Q: The target is a phage-related integrase from Xanthomonadaceae: MRIPHHLVRSSSGYWSFRQRVPVDLQKVLERKVIKHTLHTKELPSARLRALMLASGYAQAFDVLRDRRVDRLGKKDLDALVERLSQGASLRDLTLHRT

The starting antibody Fv, numbered sequentially along each chain, is: VH: QVQLVQSGAELKKPGSSVKVSCKASGYTLTNILINWVKQAPGQGLEWIGRIILSDGDTHYNQDFKDKATLTVDKSTNTAYMELSSLRSEDTAVYYCARLTVLSLDDWGQGTLVTVSS VL: DIQMTQSPSTLSASVGDRVTITCKASENINFFLSWYQQKPGKAPKLLIYGANTLETGVPSRFSGSGSGTDFTLTISSLQPDDFATYYCGQILKRPLTFGQGTKVEVK

The two are predicted to dock like this:
């Protein structure tokens, strides 16, 4: 079975999302690679969450380009990254803990 | 520290025009997106359009395309909105506001434009 | 155009009440939702951005929740300073659009 694009498995068996930042946005996002834990050991769940993250980041990249963002303050950068991870259904993990 | 300061209230007759200014100060970022918002008396908020201070690039709400013209003076960091062919329904407070990636975070104090005969 | 629908339009409340205002988008706006407070004669003031992040200096009694199309602003214990009109607004797509507002007034 081939591991889907954007997925990396840790030694503990948990899946993570990994995506390269487009060159034109690496300075704005202050990173070359985006990584998020997906909080699951199950590949089907990991694939769904990775697709949602990839879609959310593609949308965020379009917004950043359209608004000609050349620099984010640390507050705005941290908020954007956190919202992207939450908007990609990582909030479902939090809700299921109750 | 960061501020958007608008020009003062205007009393205008129908058929005339008005030009409202919005001066940006205290910003350390290079690109500032100035958005214009209409609030008629007792009404909500209506987006008019936005202009980028650094290059004058504009996008308009289709409803205002024939009413509003947005310009910039780059040397003074000042955005302008001109309203043409004024009518009574153009009576409103007009705000400028900065659009970031996540919000309209800084708002000017507003400019009341009153159109009466 | 993305329609933003707030409810209620008017809300009567007393100091100490828990206040909840809802905002519904006609299409998915992800987290590109902000809440604004406006007092008479003043400009709107940003309270919450990214659906649930408090702006600097906003009291912790304010909170936001939701994503996609359904969003909520909550004031956990209403204070005298909180009587105002509240707007939600989306900034994902042009034209930028706002809810019609919710006036929170003294009971």
């Amino acid at each position: 079975m081939r591991i889907p694009h954007h997925l990396v498995r840790s030694s503990s068996g948990y899946w993570s999302f990994r995506q390269r930042v487009p060159v034109d946005l690496q300075k704005v996002l202050e990173r070359k690679v985006i990584k998020h834990t997906l909080h699951t050991k199950e590949l089907p769940s990991a694939r769904l969450r990775a697709l949602m993250l990839a879609s959310g980041y593609a949308q965020a990249f379009d917004v950043l380009r359209d608004r000609r963002v050349d620099r984010l303050g640390k507050k705005d950068l941290d908020a954007l990254v956190e919202r992207l991870s939450q908007g990609a259904s990582l909030r479902d993990l939090t809700l299921h803990r109750t | 520290q960061v501020q958007l300061v608008q020009s003062g209230a205007e009393l205008k007759k129908p058929g005339s025009s008005v030009k409202v200014s919005c001066k940006a100060s205290g910003y350390t970022l290079t690109n500032i997106l100035i958005n214009w918002v209409k609030q008629a008396p007792g009404q909500g908020l209506e987006w008019i359009g936005r202009i980028i201070l650094s290059d004058g690039d504009t996008h308009y709400n289709q409803d205002f395309k024939d009413k509003a013209t947005l310009t910039v003076d780059k040397s003074t960091n000042t955005a302008y909105m001109e309203l043409s062919s004024l009518r009574s329904e153009d009576t409103a407070v007009y705000y400028c506001a900065r659009l970031t990636v996540l919000s309209l975070d800084d708002w000017g104090q507003g400019t009341l434009v009153t159109v009466s005969s | 155009d993305i329609q933003m629908t707030q409810s209620p339009s008017t809300l009567s409340a007393s100091v100490g009440d828990r206040v909840t205002i809802t905002c519904k988008a006609s299409e998915n706006i992800n987290f590109f939702l902000s809440w604004y407070q406006q007092k008479p004669g003043k400009a709107p003031k940003l309270l919450i951005y990214g659906a649930n992040t408090l702006e600097t200096g906003v009291p912790s009694r304010f909170s936001g929740s939701g994503s996609g199309t359904d969003f909520t602003l909550t004031i956990s214990s209403l204070q005298p300073d909180d009587f105002a009109t509240y707007y939600c607004g989306q900034i994902l797509k042009r034209p930028l659009t706002f809810g019609q507002g919710t006036k929170v007034e003294v009971k």

A: The structures and binding effects described here are plausible, but they are computed rather than measured.

Q: The first step combines heavy-chain D55W with light-chain F31W/N52T. D55 forms a salt bridge with target R68, F31 rests against target L80, R83 and L84, and N52 hydrogen-bonds to target R83 and Q86. True or false: this variant is predicted to outperform the starting design.

A: False, it is predicted to underperform, so the start remains the running best. W55 lies against target R68, W31 keeps the same neighbors, and T52 bonds to target R83 but loses Q86. Giving up those polar contacts may outweigh a new salt bridge between heavy-chain R50 and target D66.

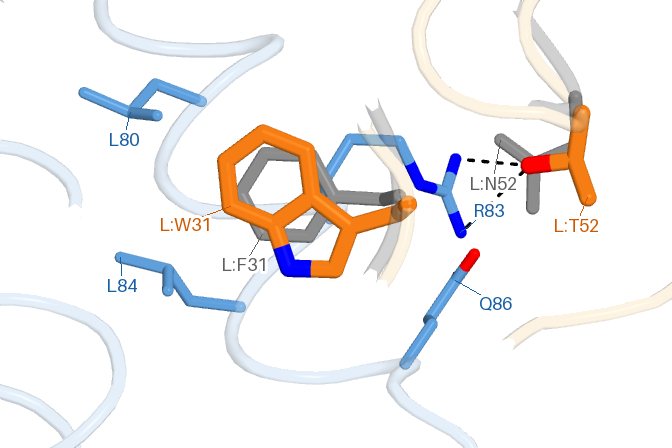
Light-chain F31W/N52T near target L80, R83, L84 and Q86, with old side chains gray, new ones orange and target residues blue. In every panel, a dashed line is a polar contact in that particular model; a bond that most other predictions lack is treated as absent in the text.

Q: Next come heavy-chain L99M and light-chain F31Y. L99 sits against target R67, and F31 covers target L80, R83 and L84. Is predicted binding better, worse or the same?

A: Worse. M99 still meets target R67, but Y31 keeps only target R83. Tyrosine's hydroxyl may suit that leucine-rich patch poorly.

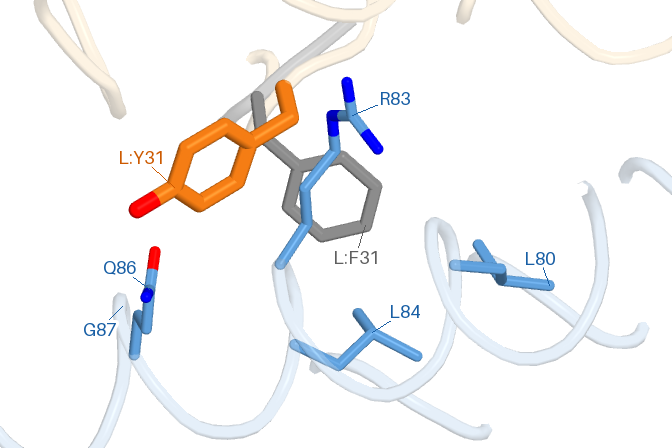
Light-chain F31Y beside target L80, R83 and L84.

Q: In heavy-chain L29M/L99W, L29 has no lasting target contact, while L99 touches target R67. Tell me whether the variant gains or loses affinity.

A: It loses predicted affinity. M29 makes no lasting contact either. W99 stays against target R67, but the backbone of heavy-chain V101 loses its hydrogen bond to that arginine, perhaps because the bulky ring disturbs the loop.

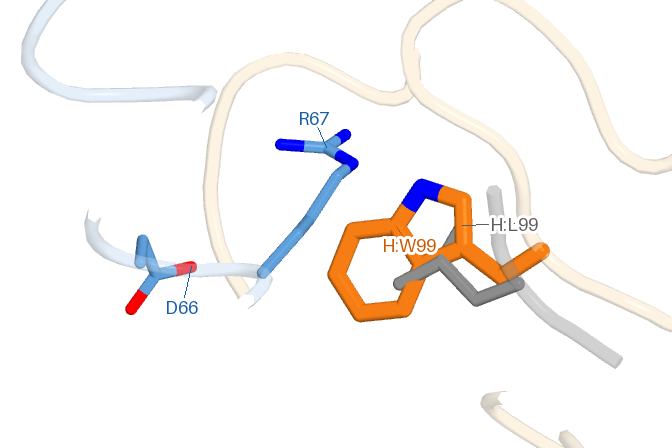
Heavy-chain L99W beside target D66 and R67.

Q: Now take heavy-chain L102E with light-chain I91V. L102, in CDR-H3, contacts target A79 and L80, and the I91 backbone hydrogen-bonds to target R67. True or false: this is expected to beat the running best.

A: True, it is expected to bind better, and both edits carry forward. E102 forms a salt bridge with target R83, which loses its contacts with light-chain N52, while V91 preserves the backbone bond. Pairing an acid with the arginine is a likely benefit, though neither edit is tested alone.

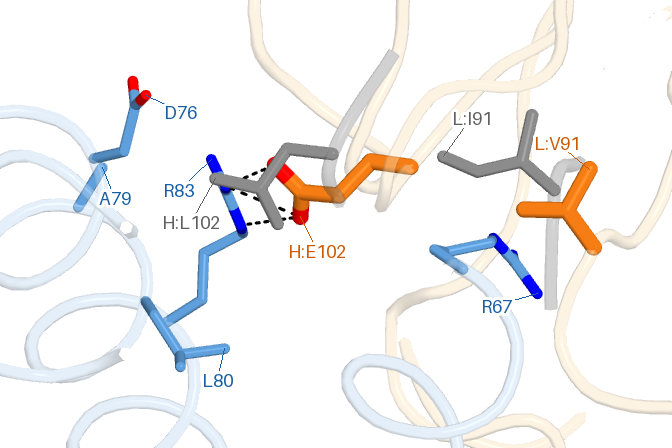
Heavy-chain L102E and light-chain I91V among target R67, A79, L80 and R83.

Q: Consider heavy-chain L33F with light-chain N28Q/V91I. L33 leans on target R67, N28 grazes target Q59, and V91 bonds to target R67 through its backbone. Better, worse or the same?

A: Far worse in the prediction, with no reliable placement on the target and so no contacts to interpret. Isoleucine is accommodated at light-chain 91 in the starting design, so suspicion leans toward the other edits.

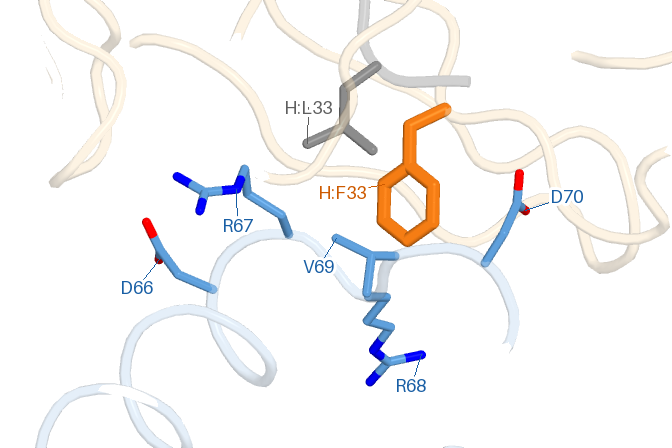
Heavy-chain L33F near target D66, R67 and R68.

Q: Heavy-chain I52V/L99F/V101F changes residues that touch target R68, R67 and L64, respectively. The V101 backbone also bonds to target R67. Does it gain or lose affinity?

A: It is predicted to lose a great deal, and its binding position becomes uncertain. The added aromatic rings might crowd CDR-H3 around target R67, but that is conjecture.

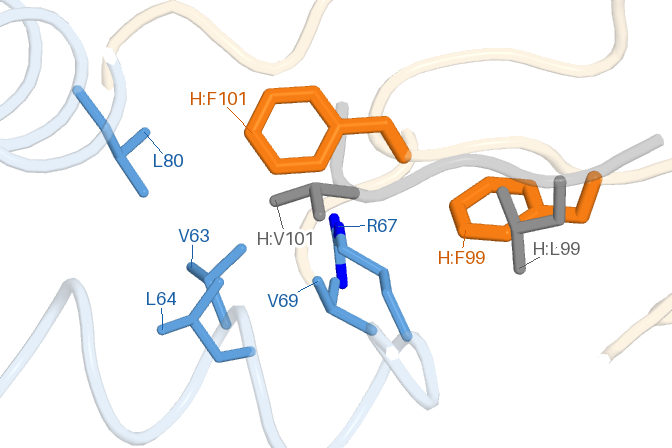
Heavy-chain L99F/V101F near target V63, L64, R67 and V69.

Q: Heavy-chain E102L comes with light-chain V91T. E102 pairs with target R83, and V91 makes its backbone bond to target R67. True or false: the variant would outperform the running best.

A: False, it is modelled to underperform. T91 retains the backbone bond, while L102 only brushes target R67, A79 and L80. This supports the value of the salt bridge, although the threonine could share the blame.

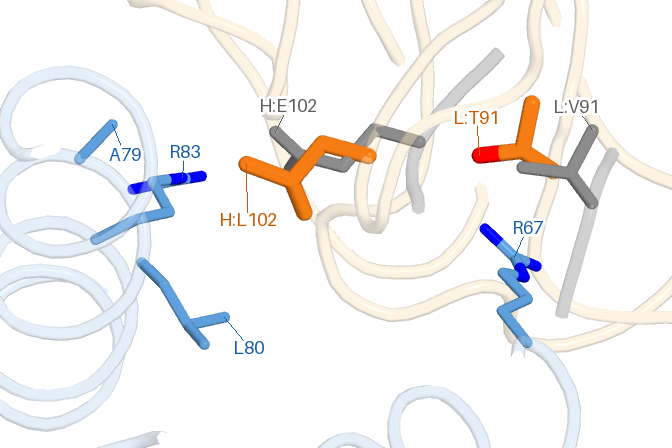
Heavy-chain E102L and light-chain V91T with target R67, A79, L80 and R83.

Q: What about heavy-chain N31W with light-chain L92N? N31 nestles against target R68 and hydrogen-bonds to its backbone and to target D70. L92 touches target Q59. Is predicted binding better, worse or unchanged?

A: Far worse, and no dependable complex emerges. Tryptophan cannot reproduce asparagine's compact hydrogen bonding, which may matter, as may losing the leucine's nonpolar surface.

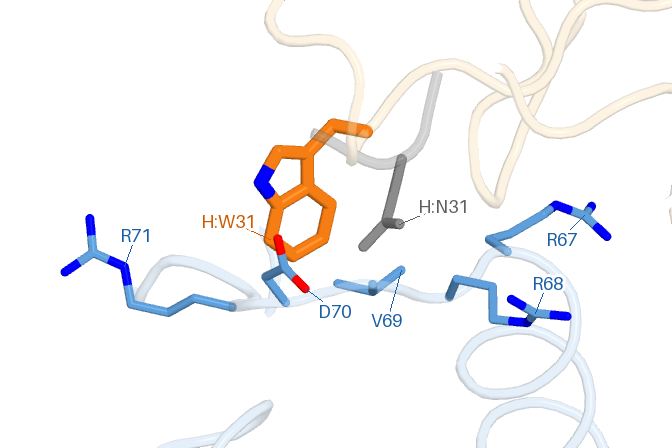
Heavy-chain N31W, overlaid on the earlier design's pose, near target R67, R68 and D70.

Q: In heavy-chain L33Q/R50N, L33 rests on target R67 and R50 only skims target D66. Tell me whether affinity rises or falls.

A: Predicted affinity falls sharply. Q33 hydrogen-bonds to the backbone of target D66 instead of lying against R67, and N50 has no persistent target contact. A hydrogen bond is probably poor compensation for leucine's fit against the arginine.

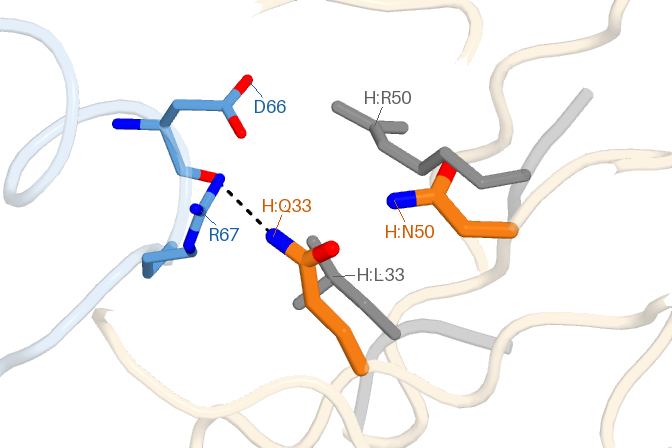
Heavy-chain L33Q/R50N beside target D66 and R67.

Q: The next step joins heavy-chain T30V and light-chain G50D. T30 hydrogen-bonds to target D70, and G50 lies just within reach of target R83. True or false: this would bind better than the running best.

A: False, it is predicted to bind far worse, with no trustworthy pose. An acid near an arginine looks attractive, but charge alone does not ensure a fit. The cause remains unclear.

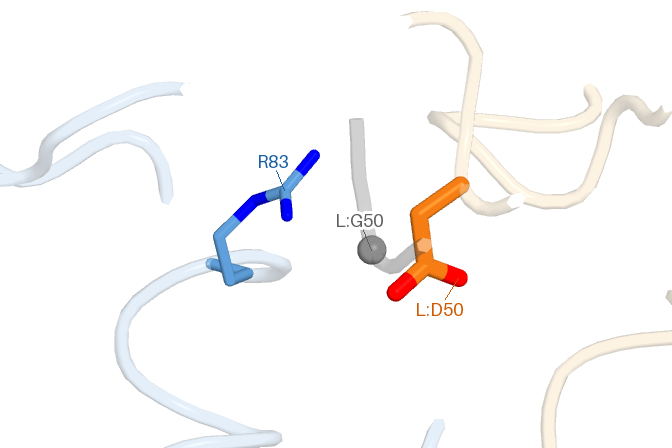
Light-chain G50D beside target R83.

Q: Take heavy-chain T30H with light-chain N30Q/F31W. The threonine bonds to target D70, the asparagine bonds to target Q59, and the phenylalanine covers target L80, R83 and L84. Better, worse or the same?

A: Worse, as computed. Heavy-chain H30 hardly reaches target D70. Light-chain Q30 keeps its bond and adds contact with target G56, while W31 covers the same patch as before. The pose shifts and heavy-chain R50 comes near target R68, so repulsion may add to the cost of the lost hydrogen bond.

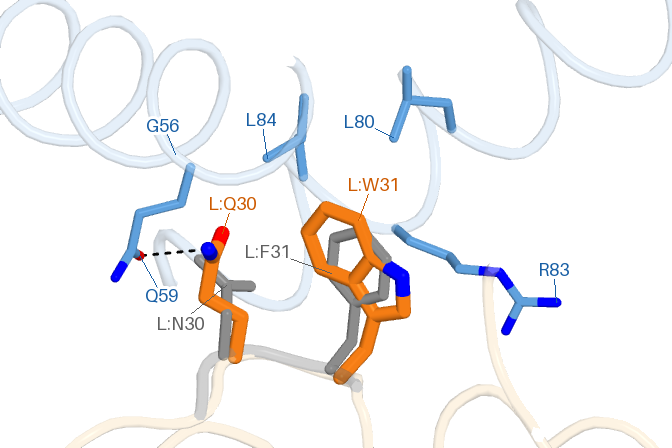
Light-chain N30Q/F31W with target G56, Q59, L80, R83 and L84.

Q: Heavy-chain D55P accompanies light-chain G50I. D55 pairs with target R68, and G50 grazes target R83. Is affinity gained or lost?

A: It is predicted to be lost. I50 settles against target A79 and R83 and makes a backbone bond to the latter, but P55 lets go of the target. Hydrogen bonds from heavy-chain N31 to target R68 and from light-chain T53 to target R83 also disappear. As with heavy-chain D55W, a weaker hold on target R68 is a plausible cause.

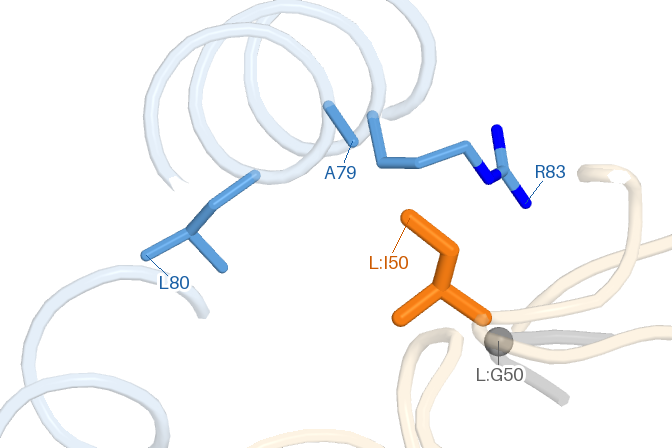
Light-chain G50I near target A79, L80 and R83.

Q: Now heavy-chain L99Y joins light-chain L92F/R94H. L99 touches target R67, L92 touches target Q59, and R94 forms a salt bridge with target D66. True or false: this would outperform the running best.

A: False, it is expected to do far worse, and its placement is unresolved. A mostly neutral histidine probably replaces the arginine poorly, and the larger rings may not fit, but these effects cannot be separated.

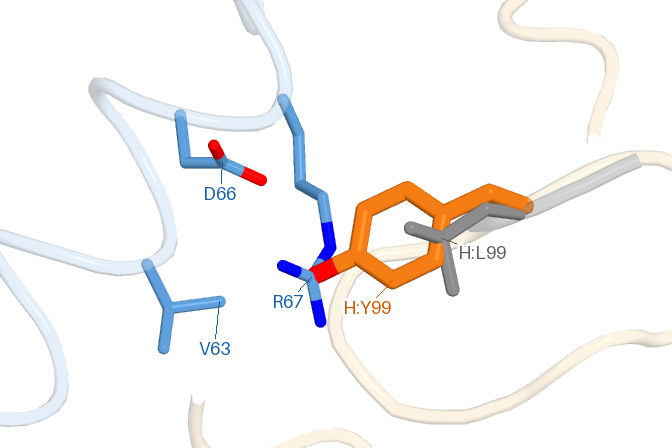
Heavy-chain L99Y, overlaid on the earlier design's pose, near target V63, D66 and R67.

Q: Heavy-chain N31M/L33E replaces the asparagine that bonds to target R68 and D70 and the leucine against target R67. Is modelled binding better, worse or the same?

A: Far worse. M31 touches target R68 and D70 without hydrogen bonding. E33 sits near the negative target D66, and heavy-chain R50 near the positive target R68. Lost bonds and repulsion probably both contribute.

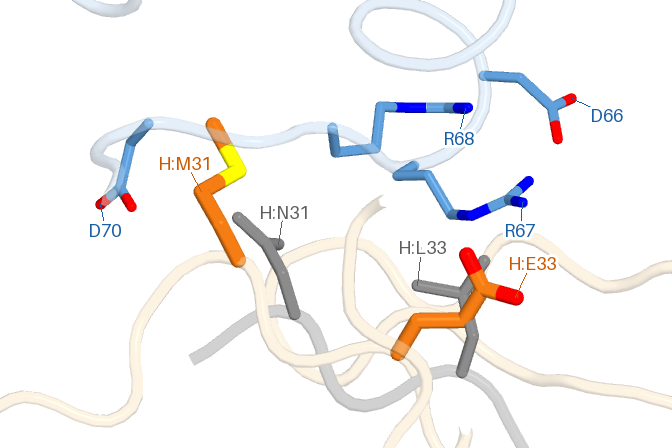
Heavy-chain N31M/L33E with target D66, R67, R68 and D70.

Q: In light-chain F32H/G50R/V91G, F32 lies on target A60 and V63, G50 skims target R83, and the V91 backbone bonds to target R67. Does the variant gain or lose affinity?

A: It loses heavily in the prediction, with no convincing bound arrangement. Possible reasons are a polar ring on a nonpolar patch, a positive charge beside target R83, and a loop loosened by glycine.

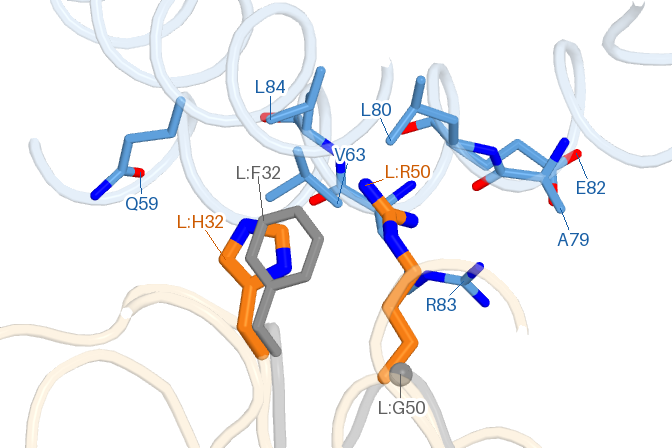
Light-chain F32H/G50R, overlaid on the earlier design's pose, near target Q59, V63, L80 and R83.

Q: Consider heavy-chain L33V/E102M with light-chain G50P. L33 contacts target R67, E102 pairs with target R83, and G50 lightly touches that same R83. True or false: this would beat the running best.

A: False, predicted binding is far weaker, and the pose is too uncertain to read. Methionine cannot form the salt bridge, though the shorter valine or the rigid proline may also hurt.

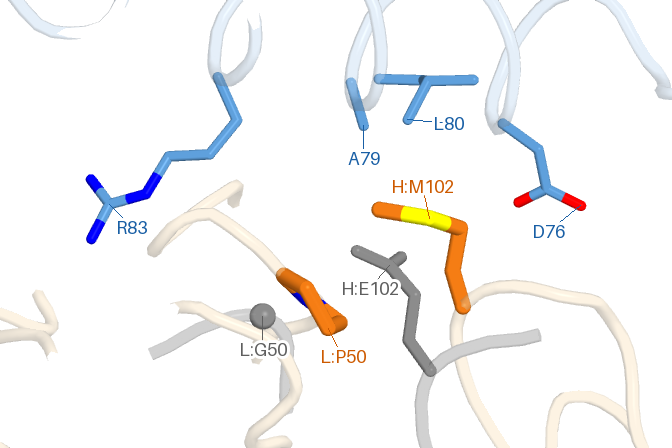
Heavy-chain E102M and light-chain G50P near target D76, A79, L80 and R83.

Q: In heavy-chain R50K/I52A/V101I, R50 grazes target D66, I52 rests on target R68, and V101 touches target L64 while its backbone bonds to target R67. Better, worse or the same?

A: Better by prediction, so all three edits join the running best. K50 forms a salt bridge with target D66, A52 still touches target R68, and I101 keeps valine's contacts while reaching target V69. Heavy-chain N31 gains a bond to the target R67 backbone, and light-chain G50 and N52 gain bonds to target R83, although heavy-chain T30 loses its bond to target D70. Better charge pairing and fuller packing probably help, but no single edit can take the credit.

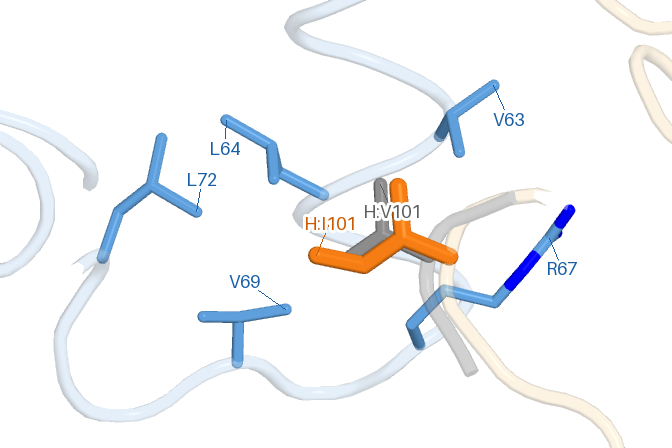
Heavy-chain V101I among target V63, L64, R67, V69 and L72.

Q: Which design is best overall?

A: The one carrying heavy-chain R50K/I52A/V101I/L102E and light-chain I91V. It is predicted to bind far better than the start, with a confidently modelled interface. Its sequence is: VH: QVQLVQSGAELKKPGSSVKVSCKASGYTLTNILINWVKQAPGQGLEWIGKIALSDGDTHYNQDFKDKATLTVDKSTNTAYMELSSLRSEDTAVYYCARLTIESLDDWGQGTLVTVSS VL: DIQMTQSPSTLSASVGDRVTITCKASENINFFLSWYQQKPGKAPKLLIYGANTLETGVPSRFSGSGSGTDFTLTISSLQPDDFATYYCGQVLKRPLTFGQGTKVEVK

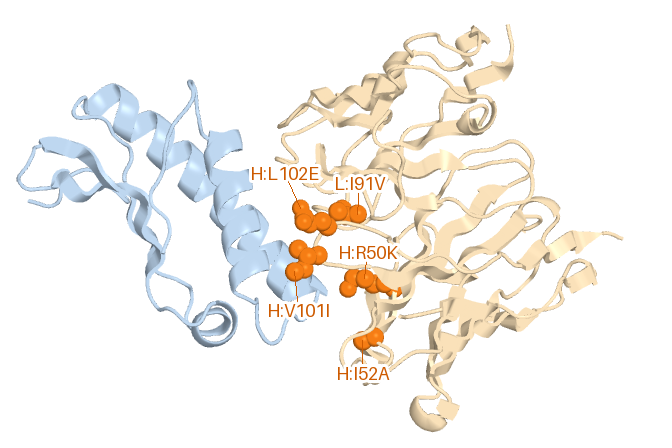
The whole final complex, with the target pale blue, the binder pale orange and side chains that differ from the start as orange spheres.

Q: What does this target want from a binder?

A: The predictions favor well-placed opposite charges: heavy-chain K50 and light-chain R94 for target D66, heavy-chain D55 and D57 for target R68, and heavy-chain E102 for target R83. Target R67 is held differently, by leucines at heavy-chain 33 and 99 and by backbone hydrogen bonds from heavy-chain T100 and I101 and light-chain V91.

They also favor nonpolar side chains of fitting size, with heavy-chain I101 against target L64 and V69, light-chain F31 against target L80 and L84, and light-chain F32 against target A60 and V63. Small amides supply hydrogen bonds, from heavy-chain N31 to the target's loop backbone and from light-chain N30 to target Q59.

They disfavor replacing heavy-chain N31, L33 or D55, putting methionine or aromatic rings at heavy-chain 99, enlarging light-chain F31 or G50, and bringing like charges together. Since every step changes several residues, these preferences are inferences from combinations.